An arginine on a loop of the target, a CBS domain-containing protein from Gallionellaceae, offers a binder both a positive charge to pair with and a long side chain to lean on. All structures and binding effects described here are computed, not measured.

Target sequence: MPTTLKLKSVQSKSLQIPGAESWHVSAKDPAISVMTDFHWHSSVTVSENSTIDAAIDHMKHTGVRCAFVIDGKMSAVIGMITAYDISGEKPLQHMRLTGTPRADILVKDIMQKISDWHVANLEDIEKATVGDVLKVFTDTGVTHVPVMQTTGSNEQRLRGLLSFAKVKRLLVA

Starting 81-residue minibinder: SEEERREFVRRLKRMGTRRVRRAGRSYRRGRITAEEFEERFEEIMRRIRRLARRNEINPEDLNDVLRDVVEVFLDFFFDEY

This is the structural model for those sequences.
């Protein structure tokens, strides 16, 4: 028979703030351990028609550096946008090319389109180490790598995300 | 020379990241608001772009410098992924 869960009172009026390093990884640990797995974790999304100022505010609120961009009509992922995209050179270049004021720049104007993505396959991530993932980031200079899974019907799904910032944070002792 | 260019790129990275960290610490200590920190960050970015233009730094090296500086700025706000 299952045990009934009983709750108890805390014995003190205050506690130490839990350490940020209570969980971490080493380079030899499985790469899957540092992947954000969308099977278990909801992704953060923004509309392609949102302004980049609205998008970055949403991303700040949710604590993510990468949001997936959705087509408002189809509710499908058509790209991704990072805080690095928004804070980097892309908005300035777009303004120079089009004359568009910063406040009017839309996510779709500067996002990383799916057709331009370079992704990892889940099967490969399952065989890789954290060290292999770090090497990809350091060699390429990208900040995020989507992880794709092929289903039994040969359809690709967005399964997860590798983040350079997250990997570096989890490696720090 | 190419070696002099590489050293200048490294100096830009150090200058940019140090300045953003200092502003970010002021933000964490409550000395400045998030809006004021963002304004200082944009000033630092403009200065880097100006210095890169004056020293004829190519677009790839400029992007490399700015990515490092942006990363330090983001570390003050974004924790999940």
């Amino acid at each position: 028979m299952p045990t009934t869960l009983k709750l108890k009172s805390v014995q003190s009026k205050s506690l130490q703030i839990p350490g940020a390093e209570s969980w971490h990884v080493s380079a030899k640990d499985p790469a899957i351990s540092v992947m954000t797995d969308f099977h278990w974790h909801s992704s953060v999304t923004v509309s392609e028609n949102s302004t980049i100022d609205a998008a970055i505010d949403h991303m700040k609120h949710t604590g993510v550096r990468c949001a997936f961009v959705i087509d408002g009509k189809m509710s499908a992922v058509i790209g991704m946008i990072t805080a690095y995209d928004i804070s980097g050179e892309k908005p300035l270049q777009h303004m120079r090319l089009t004359g568009t004021p910063r406040a009017d720049i839309l996510v779709k104007d500067i996002m990383q389109k799916i057709s331009d993505w370079h992704v990892a396959n889940l099967e490969d991530i399952e065989k890789a180490t954290v060290g292999d993932v770090l090497k990809v980031f350091t060699d390429t200079g990208v900040t995020h790598v989507p992880v794709m899974q092929t289903t039994g019907s040969n359809e690709q799904r967005l399964r997860g995300l590798l983040s350079f910032a997250k990997v570096k944070r989890l490696l720090v002792a | 020379s190419e070696e002099e260019r590489r050293e200048f790129v490294r100096r830009l990275k150090r200058m940019g990241t140090r300045r953003v960290r200092r502003a970010g610490r002021s933000y964490r200590r409550g000395r400045i608001t998030a809006e004021e920190f963002e304004e200082r960050f944009e000033e630092i970015m403009r200065r880097i772009r100006r210095l890169a233009r004056r020293n004829e730094i190519n677009p790839e090296d400029l992007n490399d410098v700015l990515r490092d500086v942006v990363e330090v700025f983001l570390d003050f706000f974004f924790d999940e992924y």

That arginine is Arg65. The binder's third helix lies across it and target Tyr84, while the binder's tail reaches toward target Gly63 and Arg169. Every replacement is in the binder, and each candidate is compared with the incumbent, the best design so far.

## Candidate 1

What does Glu71→Asp + Glu80→Asn + Tyr81→Gln do?

Prediction: The combination is neutral. Gln81 abandons the tyrosine's packing against target Thr36, Phe38, Val64, Cys66 and Leu161, and Asn80 loses its backbone hydrogen bonds. Perhaps in compensation, Asp71 adds a salt bridge to target Arg65 and a hydrogen bond to Tyr84. The starting design stays.

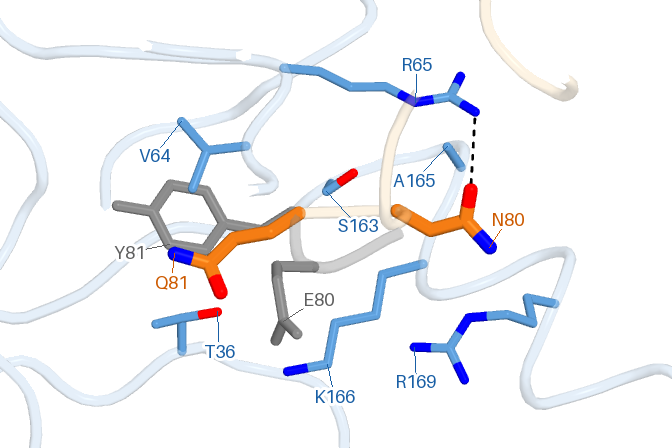
Tyr81→Gln and Glu80→Asn near target Val64, Arg65 and Arg169, with old side chains gray, new ones orange and target residues blue. Here and below, any dashes link polar atoms that lie close in one sampled model; the text follows the consensus of the predictions, so the two can differ.

## Candidate 2

How does Arg67→Ser + Glu71→Trp + Glu80→Asn fare?

Prediction: Binding is much weaker, with no reliable placement of the binder. Arg67 had hydrogen-bonded to target Gly141, and Glu71 had paired with target Lys168. Bulky, uncharged tryptophan may suit that positive patch poorly, but the replacements cannot be judged separately.

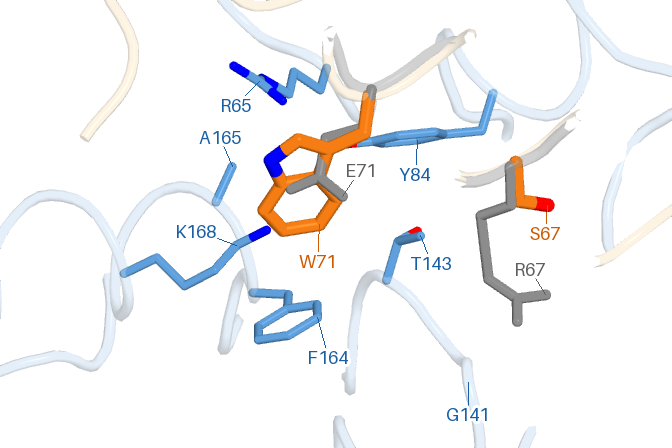
Glu71→Trp and Arg67→Ser, laid onto the earlier pose, near target Tyr84, Gly141 and Lys168.

## Candidate 3

Does Phe73→Tyr + Leu74→Val help the third helix?

Prediction: Binding is about unchanged, so neither is kept. Tyr73 gains packing against target Ser87, and the smaller Val74 retains leucine's partners, target Arg65, Ala83 and Tyr84. Elsewhere, binder Glu38 loses its salt bridge to target Lys60.

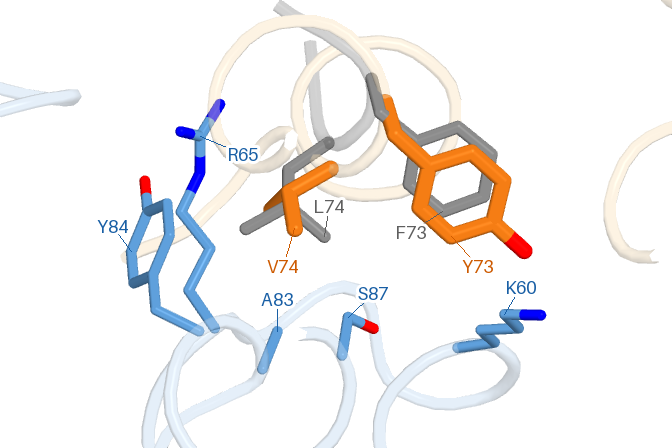
Leu74→Val and Phe73→Tyr near target Arg65, Ala83, Tyr84 and Ser87.

## Candidate 4

What about Phe73→Tyr alone?

Prediction: It is beneficial, and this becomes the incumbent. Phe73 had no stable target contact and Tyr73 only grazes target Lys60, so contacts hardly explain the gain. The comparison suggests that Val74 cancelled the benefit in the previous candidate.

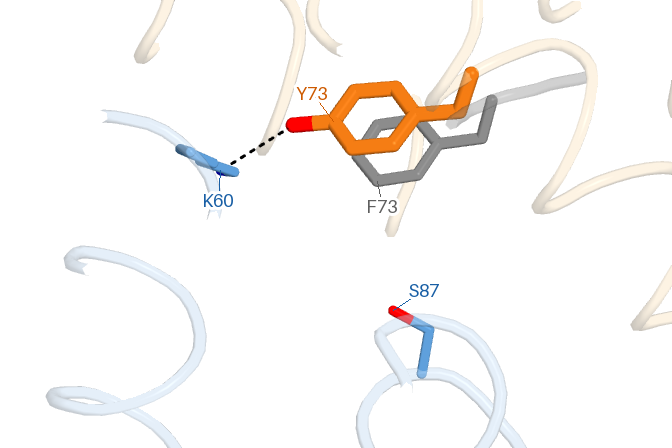
Phe73→Tyr near target Lys60 and Ser87.

## Candidate 5

Is there room for two more rings, with Glu38→Tyr + Leu74→Phe?

Prediction: The modelled interface deteriorates. Phe74 reaches target Ile56 but gives up Tyr84, perhaps fitting less well than leucine. In the second helix, Tyr38 merely brushes target Lys60, as Glu38 does in this incumbent, and has no charge to attract it.

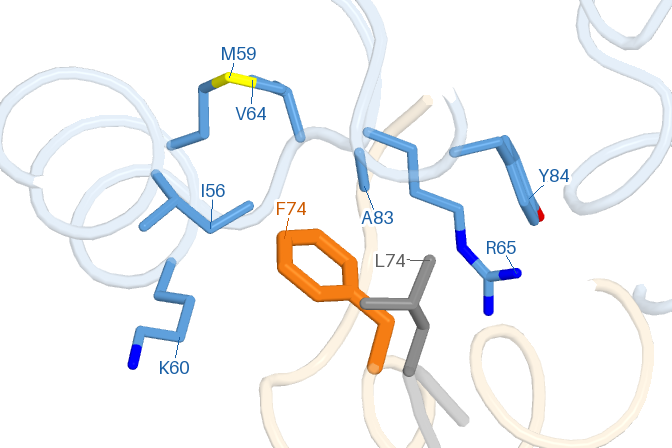
Leu74→Phe among target Ile56, Arg65, Ala83 and Tyr84.

## Candidate 6

What follows from Leu62→Ile + Asp75→Ala?

Prediction: The pair diminishes binding. Ala75 cannot form aspartate's salt bridge to target Arg65, and Ile62 loses a faint contact with target Glu89. Binder Glu71 also lets go of target Lys168, so lost charge pairing is a plausible cause.

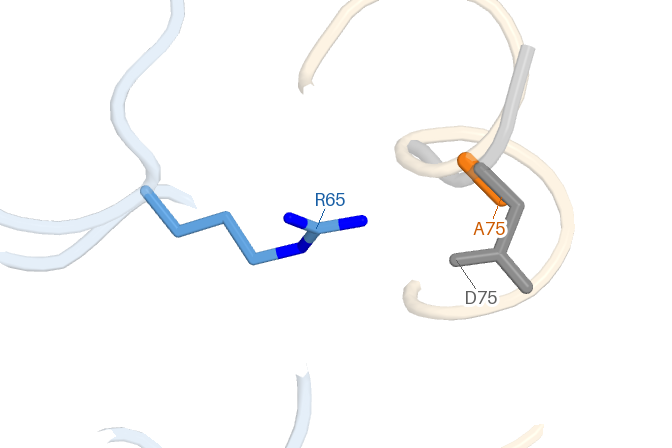
Asp75→Ala beside target Arg65.

## Candidate 7

How does the interface respond to Arg49→Asn + Leu74→Glu?

Prediction: The loss is large, and the binder's position becomes uncertain. Arg49, in the second helix, had paired with target Glu89 and rested on Leu92. Asparagine is shorter and uncharged, while Glu74 puts a charge where leucine packed against target Ala83 and Tyr84. Either could be responsible.

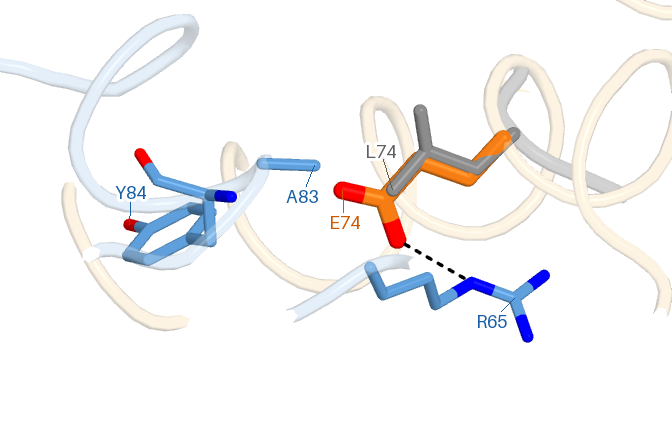
Leu74→Glu near target Arg65, Ala83 and Tyr84.

## Candidate 8

Does Phe77→Leu, just past the third helix, matter?

Prediction: It is deleterious. Phe77 had no persistent target contact, and Leu77 scarcely reaches target Lys60. The contacts leave the loss unexplained, though the ring may support the binder's own structure.

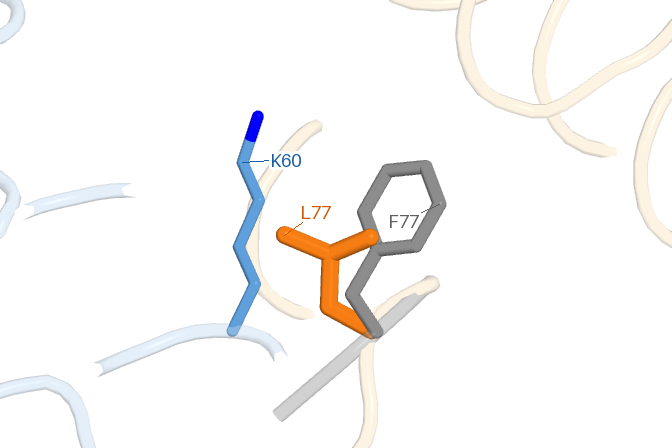
Phe77→Leu near target Lys60.

## Candidate 9

What happens with Arg49→Ser + Leu74→Glu + Glu80→Asp?

Prediction: Binding is far weaker, with no trustworthy model of the complex. Glu80 had bonded through its backbone to target Gly63 and Arg169. As in candidate 7, the partner of target Glu89 is removed and a charge enters a hydrophobic contact, so those two effects remain entangled.

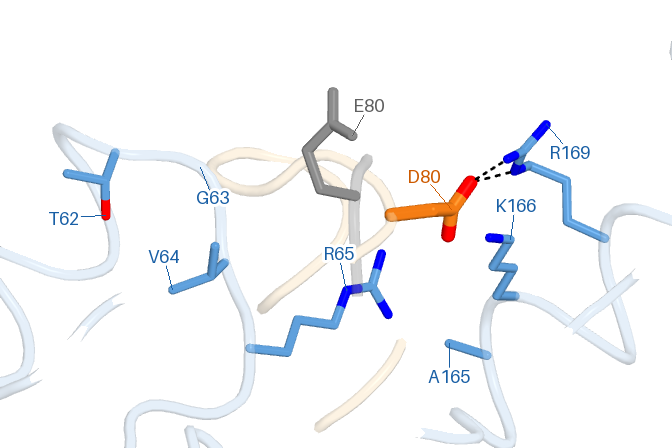
Glu80→Asp near target Gly63, Lys166 and Arg169.

## Candidate 10

What if Asp64→Ser + Arg67→Leu + Asp75→Asn removes three charges from the third helix?

Prediction: The modelled interface improves, and all three join the incumbent. Leu67 drops arginine's contacts with target Gly141 and Thr143 but still packs against Tyr84, a suitable partner for a nonpolar side chain. Asn75 holds target Arg65 by a hydrogen bond in place of a salt bridge. Position 64 makes no lasting contact either way. No single replacement can take the credit.

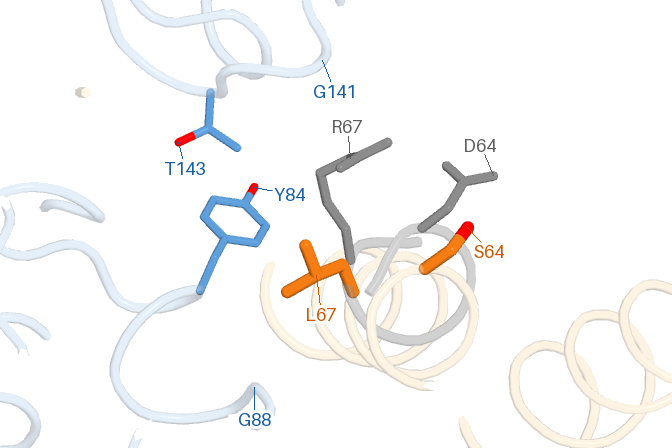
Arg67→Leu and Asp64→Ser near target Tyr84, Gly141 and Thr143.

## Candidate 11

How does Glu71→Asp + Asp79→Ser compare?

Prediction: Together they boost binding and are carried forward. Asp71 keeps the contacts Glu71 makes in the incumbent: salt bridges to target Arg65 and Lys168, plus a hydrogen bond and packing with Tyr84. In the tail, Ser79 trades a salt bridge to Arg65 for a hydrogen bond and adds packing against target Val64. Binder Glu80 regains a backbone bond to target Arg169. A closer-fitting tail may contribute.

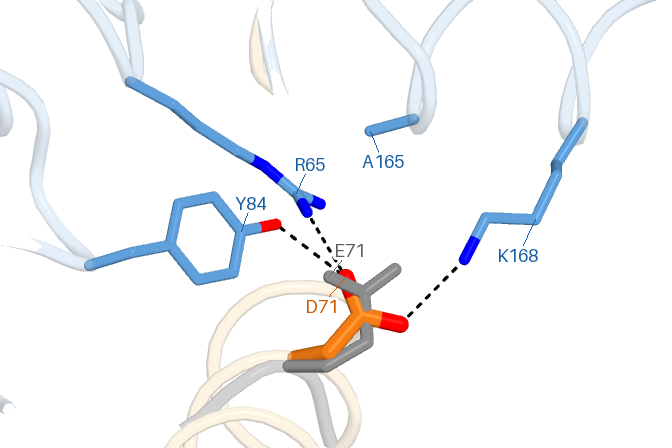
Glu71→Asp among target Arg65, Tyr84 and Lys168.

## Candidate 12

What does Glu38→Arg + Met45→Leu + Pro59→Glu bring?

Prediction: It is strongly deleterious. Arg38 forfeits the incumbent's salt bridge to target Lys60. Leu45, like methionine, only skims target Ser87, and position 59 stays off the target, so any effect of those two may come through the binder's fold.

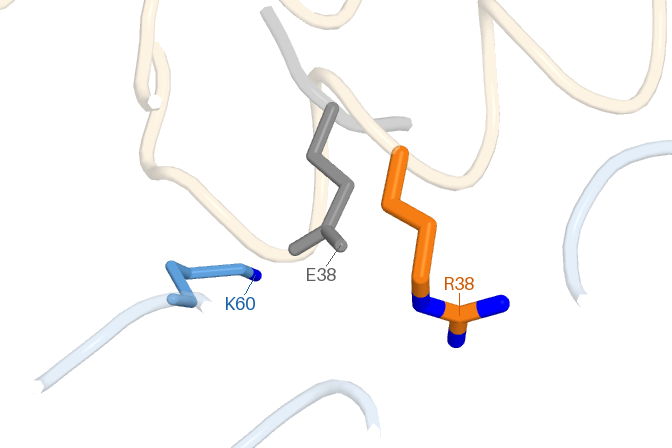
Glu38→Arg near target Lys60.

## Candidate 13

Can the first two helices take smaller side chains, with Val20→Ala + Phe41→Leu + Ile44→Val?

Prediction: Binding falls sharply. None of these positions holds a steady target contact before or after, yet binder Arg49 loses its hydrogen bond to target Gly88, and binder Val70 leaves target Tyr84. The smaller residues may loosen the core that positions the helices.

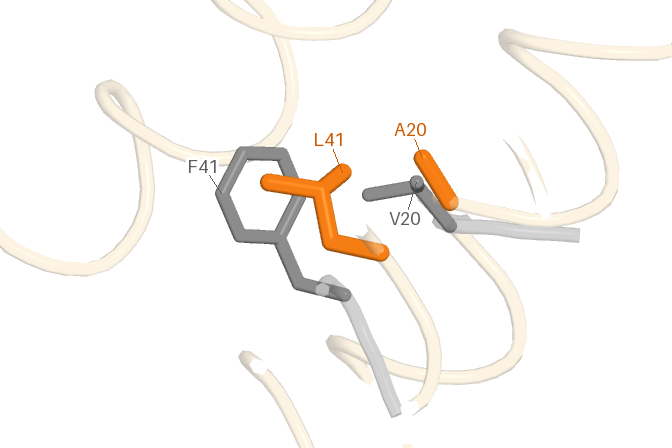
Phe41→Leu and Val20→Ala, with no target residue close enough to draw.

## Candidate 14

What does Glu80→Asp do by itself?

Prediction: Binding is weaker. The backbone bonds to target Gly63 and Arg169 survive, while binder Leu62, far from the replacement, slips off target Glu89. The local contacts offer no explanation.

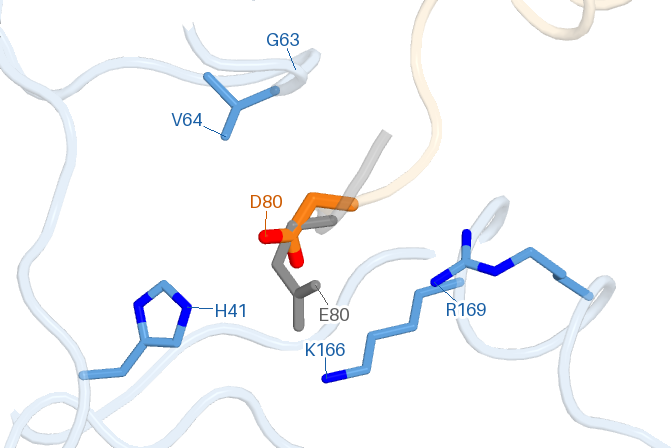
Glu80→Asp near target Gly63, Lys166 and Arg169.

## Candidate 15

And Glu38→Arg by itself?

Prediction: This is a loss. The salt bridge to target Lys60 disappears, and like charges probably repel. The drop is smaller than in candidate 12, suggesting that Met45→Leu, Pro59→Glu or both added to that one.

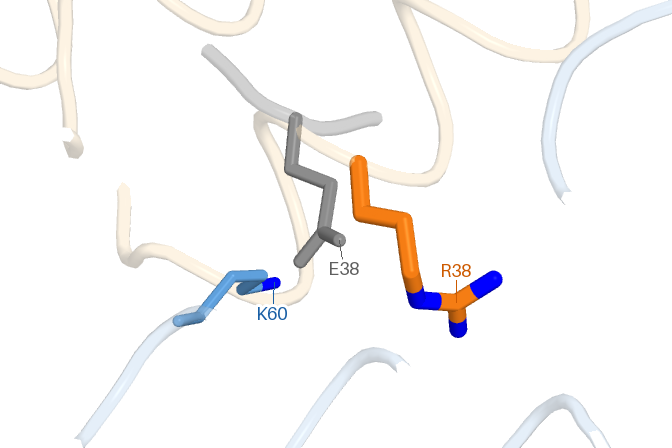
Glu38→Arg alone, near target Lys60.

## Candidate 16

Does Glu56→Gly, in a binder loop, make a difference?

Prediction: It is neutral, and the incumbent stands. Neither residue engages the target consistently, and the loop appears to tolerate glycine's flexibility.

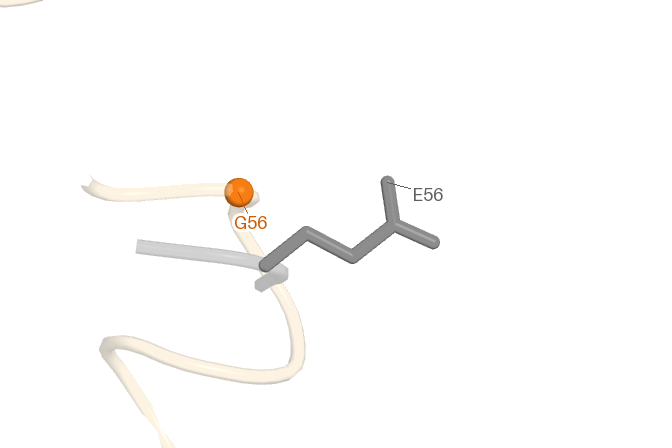
Glu56→Gly, with no target residue within drawing range.

## What the target wants

The best design is candidate 11, carrying Asp64→Ser + Arg67→Leu + Glu71→Asp + Phe73→Tyr + Asp75→Asn + Asp79→Ser. Its interface is confidently modelled, and its predicted binding is much stronger than the starting design's.

Final sequence: SEEERREFVRRLKRMGTRRVRRAGRSYRRGRITAEEFEERFEEIMRRIRRLARRNEINPEDLNSVLLDVVDVYLNFFFSEY

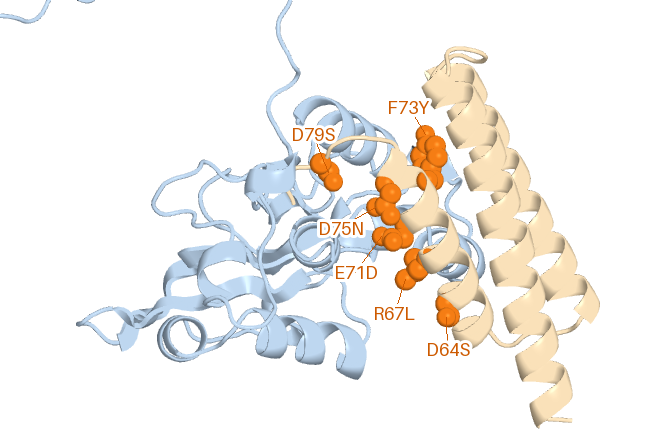
The final complex, with the target pale blue, the binder pale orange and side chains that differ from the start as orange spheres.

The predictions favor a nonpolar face of binder Leu67, Val70 and Leu74 against target Tyr84. Beside it, an acid at binder position 71 bridges target Arg65 and Lys168, while neutral hydrogen-bonding residues at 75 and 79 suffice for Arg65. On the flanks, binder Glu38 complements target Lys60, and binder Arg49 pairs with target Glu89, although Arg49 is never replaced alone.

Binder Tyr73, Phe77 and Glu80 are each preferred to the alternative tested singly, for reasons the contacts do not reveal. Binder Tyr81 packs extensively, yet one candidate replaces it without a net predicted loss.

The predictions argue against a positive charge facing target Lys60. Less directly, since the evidence comes from combined replacements, they discourage a charge or ring at binder position 74, tryptophan at 71, alanine at 75, and shrinking the hydrophobic residues that appear to brace the binder's helices.